Side-chain edits in a nanobody designed against a BrnT family toxin

Target, a bacterial BrnT family toxin: MEFEWDEPRNELNIQKHGVSFLSAARVFDGPVFTVIENRKDYGEIRYISIGKVEVTELYVVYAVRNRRLRIISARRANRNERRKYREIFP

Starting nanobody, numbered sequentially along the chain: EVQLVESGGGLVQAGGSLGLSCSASGLTLRNFVSGWYRQAPGKQREFVARIFLEGLTFYADTVKGRFTISRDNAKNTVYLQMNSLKPEDTAVYYCSSVLSFDTHYWGQGTLVTVSS

Folding the sequences together gives this model.
Amino acid sequence: MEFEWDEPRNELNIQKHGVSFLSAARVFDGPVFTVIENRKDYGEIRYISIGKVEVTELYVVYAVRNRRLRIISARRANRNERRKYREIFP
Amino acid sequence: EVQLVESGGGLVQAGGSLGLSCSASGLTLRNFVSGWYRQAPGKQREFVARIFLEGLTFYADTVKGRFTISRDNAKNTVYLQMNSLKPEDTAVYYCSSVLSFDTHYWGQGTLVTVSS
Repeated sequence: MEFEWDEPRNELNIQKHGVSFLSAARVFDGPVFTVIENRKDYGEIRYISIGKVEVTELYVVYAVRNRRLRIISARRANRNERRKYREIFP
Repeated sequence: EVQLVESGGGLVQAGGSLGLSCSASGLTLRNFVSGWYRQAPGKQREFVARIFLEGLTFYADTVKGRFTISRDNAKNTVYLQMNSLKPEDTAVYYCSSVLSFDTHYWGQGTLVTVSS
């Protein structure tokens, strides 16, 4: 699985959320629950995956481009998102 | 009414192959993230494979290199080709199609039994 991102956006994401895109990419080393965020608003499909890095569930927004995952934003999952993830992957 | 109907399950010898199908009605699969999950008796459901709208695929480590997910949008069908089957692959296999946190469909499942 190959990843890409805009480095200025990664720096902003770290500042705002305390999550680097490199760290967020690690959720894909394990099971993830994936939904579609918005299909037409961006001219491309965006996905949301909930997954774990160590003990922390992350909420990762990305697009699929040229067989790569382009990470757009990432943050810690909230309580309801963690509950949904744990229902699928207990 | 939305339905996902799995088929192709059965009994197969270890080392053998089996192909599963998931036919959709009441939704258009090209607009959904589709996947396969499985549940063995007495165990928790586990992820098997996913296919994105763009066609990129993703697999559980336990099936990588042995299983292949694919989609035929014209037939509105998702497939799981299972090769080099092991007794540990014995489970009920469910297809899923996901649009949002609130729109998530499951099939009723198809039983795969892999004997020694």

All structures were modeled, and every effect on binding is a prediction drawn from them rather than a measurement.

Trial 1. Taken together, Val33 to Ile, Leu53 to Asp, Val98 to His and Ser100 to Arg appeared to disfavor predicted binding strongly. The variant could not be placed reliably on the target. In the starting design, binder Val33 (CDR1) and Leu53 (CDR2) both lay against target Ile36 and Tyr47, while Val98 (CDR3) met target Val35. Bringing charged and polar groups to these largely nonpolar contacts may have been costly.

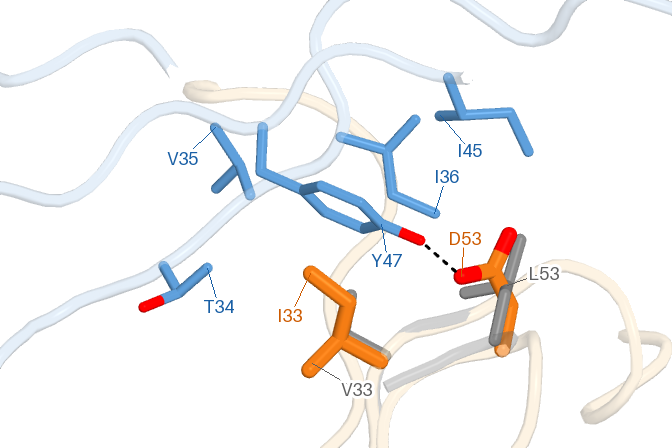
Leu53 to Asp and Val33 to Ile near target Ile36, Ile45 and Tyr47, with old side chains gray, new ones orange and target residues blue. Throughout, dashed lines are the polar contacts of just the one model drawn; some don't hold up in repeat predictions, and the text doesn't count them.

Trial 2. Val33 to Gln, Ser100 to Glu and Phe101 to Leu: a much worse predicted binder than the current lead, still the starting design. No dependable complex emerged. The CDR3 ring of Phe101 had covered target Phe33, Val35, Ile48, Ile50 and Tyr59. Leucine may have filled this hydrophobic patch less well, but the accompanying polar substitutions could equally have been responsible.

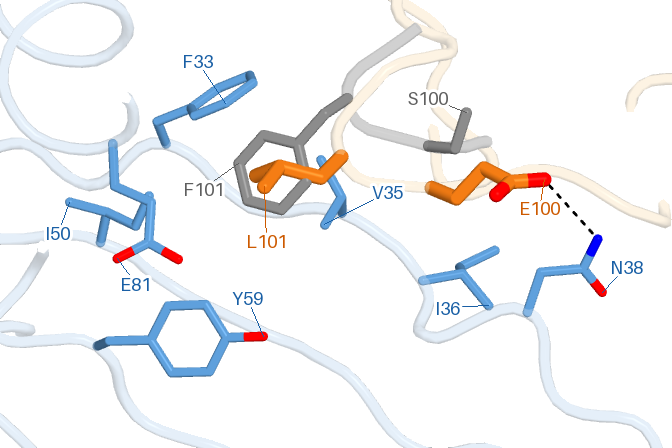
Phe101 to Leu and Ser100 to Glu near target Phe33, Val35, Ile50 and Tyr59.

Trial 3. Val33 to Asp, Gly55 to Pro and Val98 to Leu gave a probable improvement in modeled binding and became the current lead. Binder residue 33 left target Ile36 and Tyr47, contacted Phe33 and hydrogen-bonded to the Thr34 backbone, a suitable partner for a short carboxylate. The longer Leu98 reached target Phe33 as well as Val35, while Pro55 in CDR2 made no lasting contact. The binder also shifted. Its Arg50 exchanged a hydrogen bond to the target Val32 backbone for contacts with Ile88 and Phe89, and its framework Tyr37 left Phe89 and bonded to the Ile88 backbone.

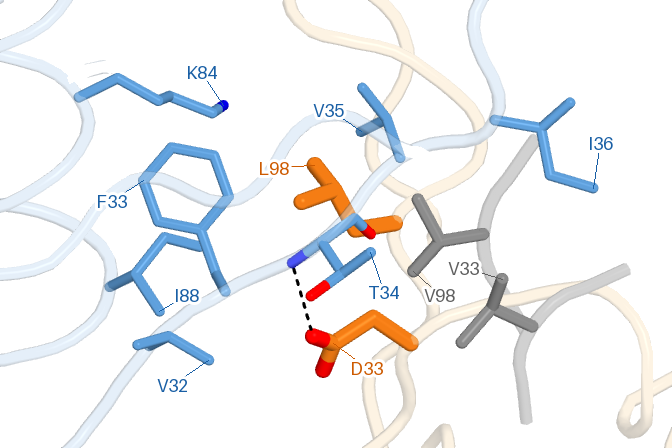
Val98 to Leu and Val33 to Asp beside target Phe33, Thr34 and Val35.

Trial 4. With Arg50 to Tyr and Phe101 to Gly included, the binder was predicted to underperform the current lead by a wide margin. Its position on the target was uncertain. Glycine removed the ring that had spanned the patch around target Val35 and Ile48, and tyrosine replaced the flexible CDR2 side chain lying along target Ile88 and Phe89. Either change could have undermined the interface.

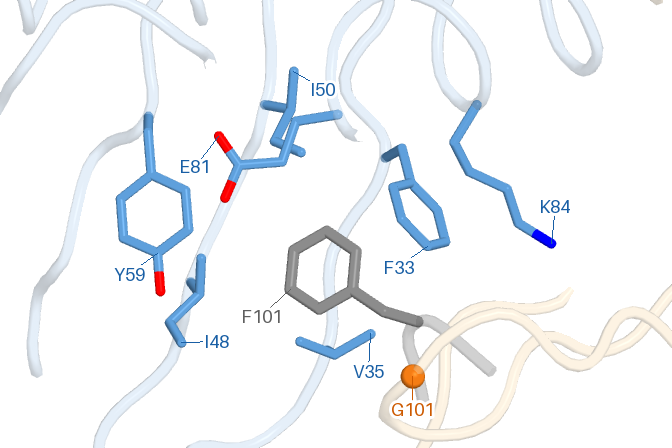
Phe101 to Gly near target Phe33, Val35, Ile48, Ile50 and Tyr59.

Trial 5. Taken as a pair, Asp33 to Val and Leu98 to Val appeared to disfavor predicted binding. Binder Val33 returned to target Ile36 and Tyr47 without the bond to Thr34, although Val98 still touched Phe33 and Val35. The binder moved again, regaining starting contacts and losing the bond from its Tyr37 to target Ile88. Because Pro55 remained, the proline was evidently insufficient to hold the gain of trial 3, which required Asp33, Leu98 or both.

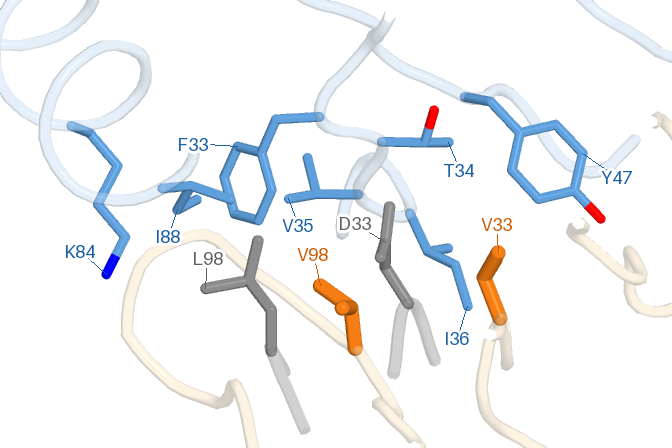
Leu98 to Val and Asp33 to Val near target Phe33, Thr34, Val35 and Ile36.

Trial 6. Leu53 to Ile, Leu56 to Glu and Phe58 to Ile: a far worse predicted binder. The model did not settle on a binding mode. In the current lead, these CDR2 residues met target Tyr47 and Tyr62 (Leu53), Met1 (Leu56), and Gly30, Pro31 and Val32 (Phe58). A flat ring suits such a proline-containing loop, so its loss was a plausible cause, as was a new charge beside Met1.

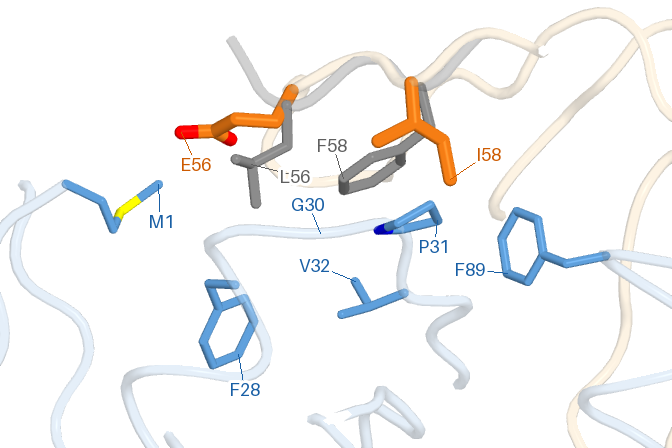
Leu56 to Glu and Phe58 to Ile, laid onto the earlier design's pose near target Met1, Gly30, Pro31 and Val32.

Trial 7. Phe101 to Ile and His104 to Asp produced a probable improvement in predicted binding and were carried into the current lead. In CDR3, His104 had only grazed target Lys84 and Ile88, whereas Asp104 formed a salt bridge with Lys84. Ile101 withdrew from the hydrophobic patch and rested against target Glu81 and Lys84. The new charge pair may have outweighed the lost packing, although the edits were not tested separately.

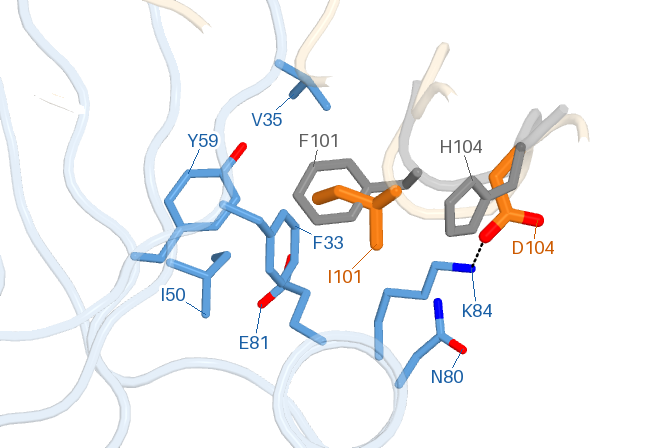
Phe101 to Ile and His104 to Asp near target Phe33, Val35, Glu81 and Lys84.

Trial 8. As long as Asn31 to Asp, Leu98 to Gly and Ile101 to Phe were included, the binder was expected to fall far behind the current lead. Phe101 recovered its former hydrophobic contacts, but Gly98 gave up those with target Phe33, Val35 and Ile88, and Asp31 in CDR1 loosened from target Ile36. Binder Leu99 took up contact with Phe33 and Ile88. Neither this nor the restored ring compensated, suggesting that side-chain packing at position 98 or 31 mattered.

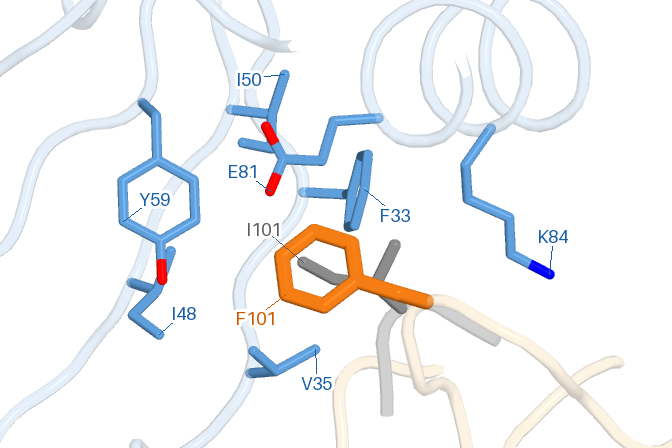
Ile101 to Phe near target Phe33, Val35, Ile48, Ile50 and Tyr59.

Trial 9. In combination, Asn31 to Gly and Arg50 to Lys appeared to weaken modeled binding greatly. Gly31 retained little contact with target Ile36. Lys50 kept target Phe89 but lost Ile88, and binder Tyr37 no longer bonded to the Ile88 backbone. Since the positive charge was conserved, any contribution from arginine probably depended on its reach and flat guanidinium group.

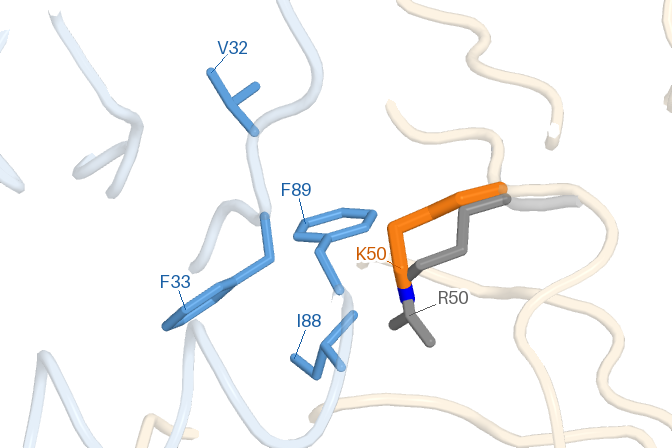
Arg50 to Lys beside target Ile88 and Phe89.

Trial 10. Asp33 to Gly, Phe58 to His and Asp104 to Tyr: a much poorer predicted binder. No credible docking arrangement was found. The edits removed the carboxylates that had engaged the target Thr34 backbone and Lys84, and substituted a smaller, more polar ring at the residue that had covered target Pro31. With all these sites altered at once, the loss could not be assigned to one.

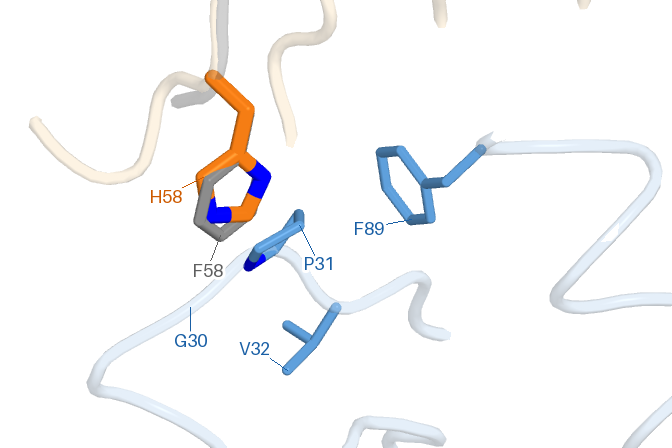
Phe58 to His, laid onto the earlier design's pose beside target Gly30, Pro31, Val32 and Phe89.

Trial 11. Leu53 to Phe and Ser100 to Leu amounted to a probable impairment of predicted binding. Phe53 touched target Tyr47, as leucine had. Leu100 engaged target Phe33 and Val35, where serine had merely brushed Val35, and the binder Leu99 backbone gained a hydrogen bond to target Lys84. However, binder Leu98 lost Val35, and Ile101 lost Glu81 and Lys84. The added bulk may have displaced its CDR3 neighbors instead of supplementing them.

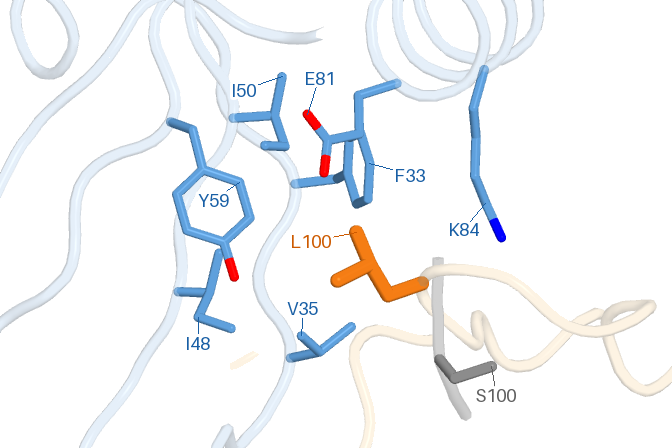
Ser100 to Leu near target Phe33, Val35, Glu81 and Lys84.

Trial 12. With Leu53 to Gly, Phe58 to Glu and Leu99 to Lys present, the binder was predicted to trail the current lead badly. Gly53 no longer reached target Tyr47. Glu58 touched target Pro31 and Phe89 and hydrogen-bonded to the Val32 backbone, but both it and binder Leu56 lost their packing against Val32. Lys99 remained marginal, like the leucine before it. A new hydrogen bond apparently could not replace the nonpolar surface removed from CDR2.

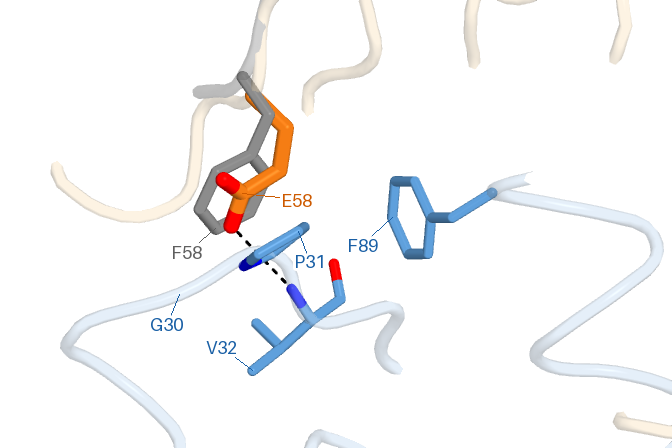
Phe58 to Glu beside target Gly30, Pro31, Val32 and Phe89.

Trial 13. Taken together, Asn31 to Phe and Leu56 to Phe appeared binding-neutral in the model, and the current lead was kept. Phe31 met target Ile36, as asparagine had, while Phe56 added target Met1 to the contacts with Phe28 and Val32. Both sites seemed to have room for an aromatic ring, but the extra surface brought no net benefit.

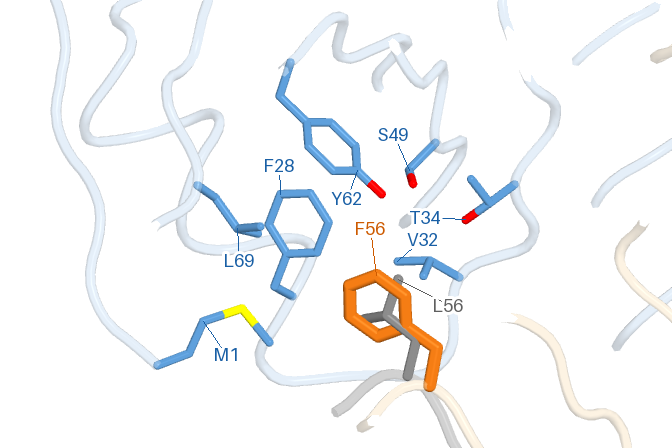
Leu56 to Phe near target Met1, Phe28 and Val32.

Trial 14. Asn31 to Arg, Ile101 to Leu and Asp104 to Lys: a markedly worse predicted binder. The complex could not be modeled with confidence. The clearest chemical liability was the charge reversal at binder position 104, which replaced the partner of target Lys84 with a group likely to repel it. Arginine near target Ile36 and the altered branching at binder position 101 may also have contributed.

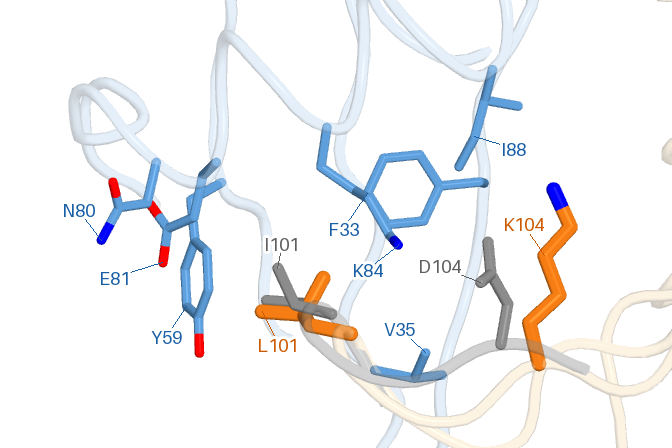
Ile101 to Leu and Asp104 to Lys near target Glu81, Lys84 and Ile88.

Trial 15. Arg30 to Glu, Phe32 to Lys, Ser100 to Asp and Asp102 to Ile yielded a probable improvement in computed binding and became the current lead. The edited residues' own contacts did not explain the gain. Binder positions 30 and 32 stayed clear of the target, Asp100 only skimmed target Val35, and Ile102 traded a hydrogen bond to target Asn80 for a glancing contact with Lys84. Binder Ile101, however, moved from Lys84 onto target Phe33 and Val35, as Leu98 released Val35. The edits may therefore have acted by reshaping CDR3.

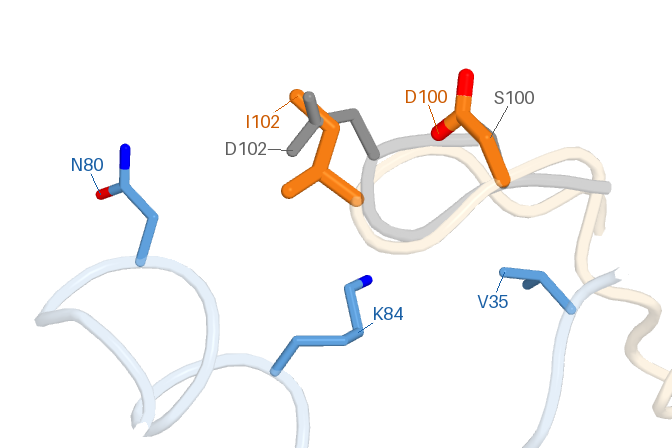
Asp102 to Ile and Ser100 to Asp near target Val35, Asn80 and Lys84.

Trial 16. As long as Asn31 to Gln, Asp33 to Ser, Phe52 to Val and Asp104 to Val were included, the binder was expected to underperform the current lead severely. Its placement became unreliable. Valine offered less surface than the CDR2 ring of Phe52, which had lain against target Thr34 and Tyr47, and both anchoring carboxylates were gone. Removing the charge of Asp104 from the vicinity of target Glu87 did not rescue a variant that also lacked the Lys84 salt bridge.

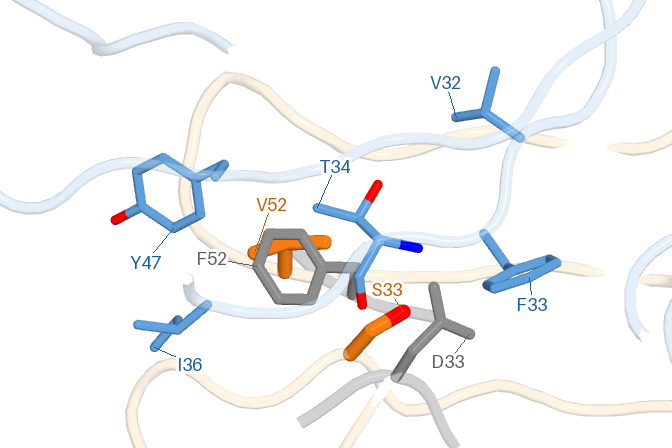
Phe52 to Val and Asp33 to Ser near target Phe33, Thr34 and Tyr47.

Trial 17. Taken jointly, Arg50 to Ile and Phe58 to Ser appeared to disfavor predicted binding heavily. Ile50 retained target Phe89 but not Ile88, and the bond from binder Tyr37 to Ile88 disappeared, as it had in the Lys50 variant. Ser58 kept only target Pro31, losing Gly30, Val32 and Phe89. Binder Pro55 and Leu56 also detached from target Met1 and Val32, respectively, suggesting that the large side chains had helped seat the rest of CDR2.

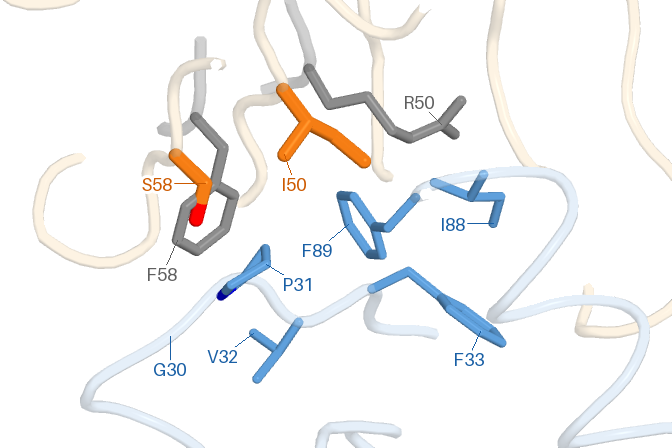
Phe58 to Ser and Arg50 to Ile near target Pro31, Val32, Ile88 and Phe89.

Trial 18. Leu53 to Arg, Pro55 to Ser, Leu56 to Met and Phe58 to Gln: a far weaker predicted binder. No trustworthy bound structure resulted. Leu53 had been only loosely associated with target Tyr47, but binder Pro55, Leu56 and Phe58 had together covered target Met1, Gly30, Pro31, Val32 and Phe89. A more polar, more flexible CDR2 probably suited that nonpolar surface poorly.

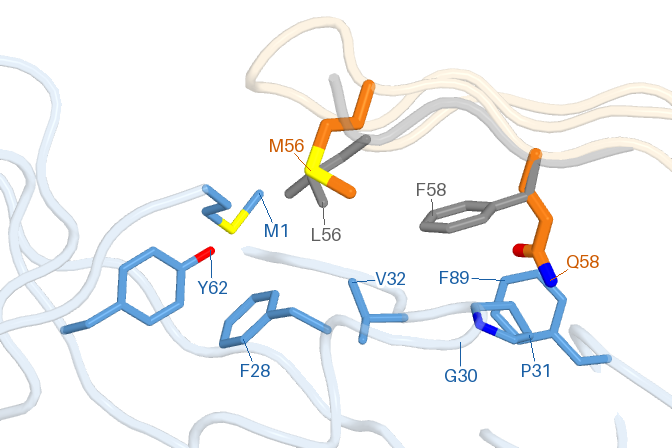
Phe58 to Gln and Leu56 to Met, laid onto the earlier design's pose near target Met1, Pro31, Val32 and Phe89.

The best design was that of trial 15, which retained the edits of trials 3 and 7. It was predicted to bind far better than the starting nanobody, and its interface was modeled with confidence.

Final nanobody: EVQLVESGGGLVQAGGSLGLSCSASGLTLENKDSGWYRQAPGKQREFVARIFLEPLTFYADTVKGRFTISRDNAKNTVYLQMNSLKPEDTAVYYCSSLLDIITDYWGQGTLVTVSS

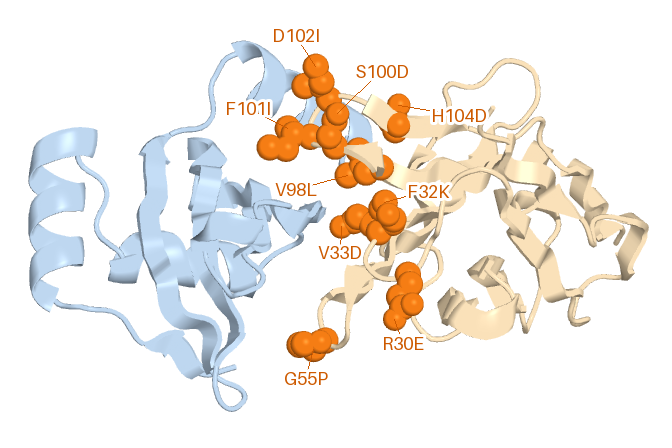
The final complex, with the target pale blue, the binder pale orange and side chains that differ from the start as orange spheres.

The predictions favored a largely nonpolar interface secured by well-placed polar groups, although edits came in combinations and individual roles remained inferences. Target Phe33 and its surroundings were best served by aliphatic CDR3 residues, with Leu98 extending to Ile88 and Ile101 to Val35, Ile48 and Tyr59. In CDR2, the favored arrangement put aromatic Phe58 over the target Gly30 to Val32 loop, Phe52 against Thr34 and Tyr47, and Pro55 against Met1, while position 56 accepted leucine or phenylalanine. Target Ile88 and Phe89 were held by the long side chain of binder Arg50 and the framework rings of Tyr37 and Phe47. The preferred polar anchors were binder Asp33 at the target Thr34 backbone, Tyr37 at the Ile88 backbone, and Asp104 opposite Lys84.

The predictions argued against replacing either of those aspartates, substituting Arg50 even with lysine, placing smaller or polar residues at binder position 58, or stripping the side chain from position 98. Added hydrophobic contact at positions 56, 100 or 101 did not by itself guarantee better predicted binding, and the favored designs were those that kept the polar anchors and the surrounding packing together.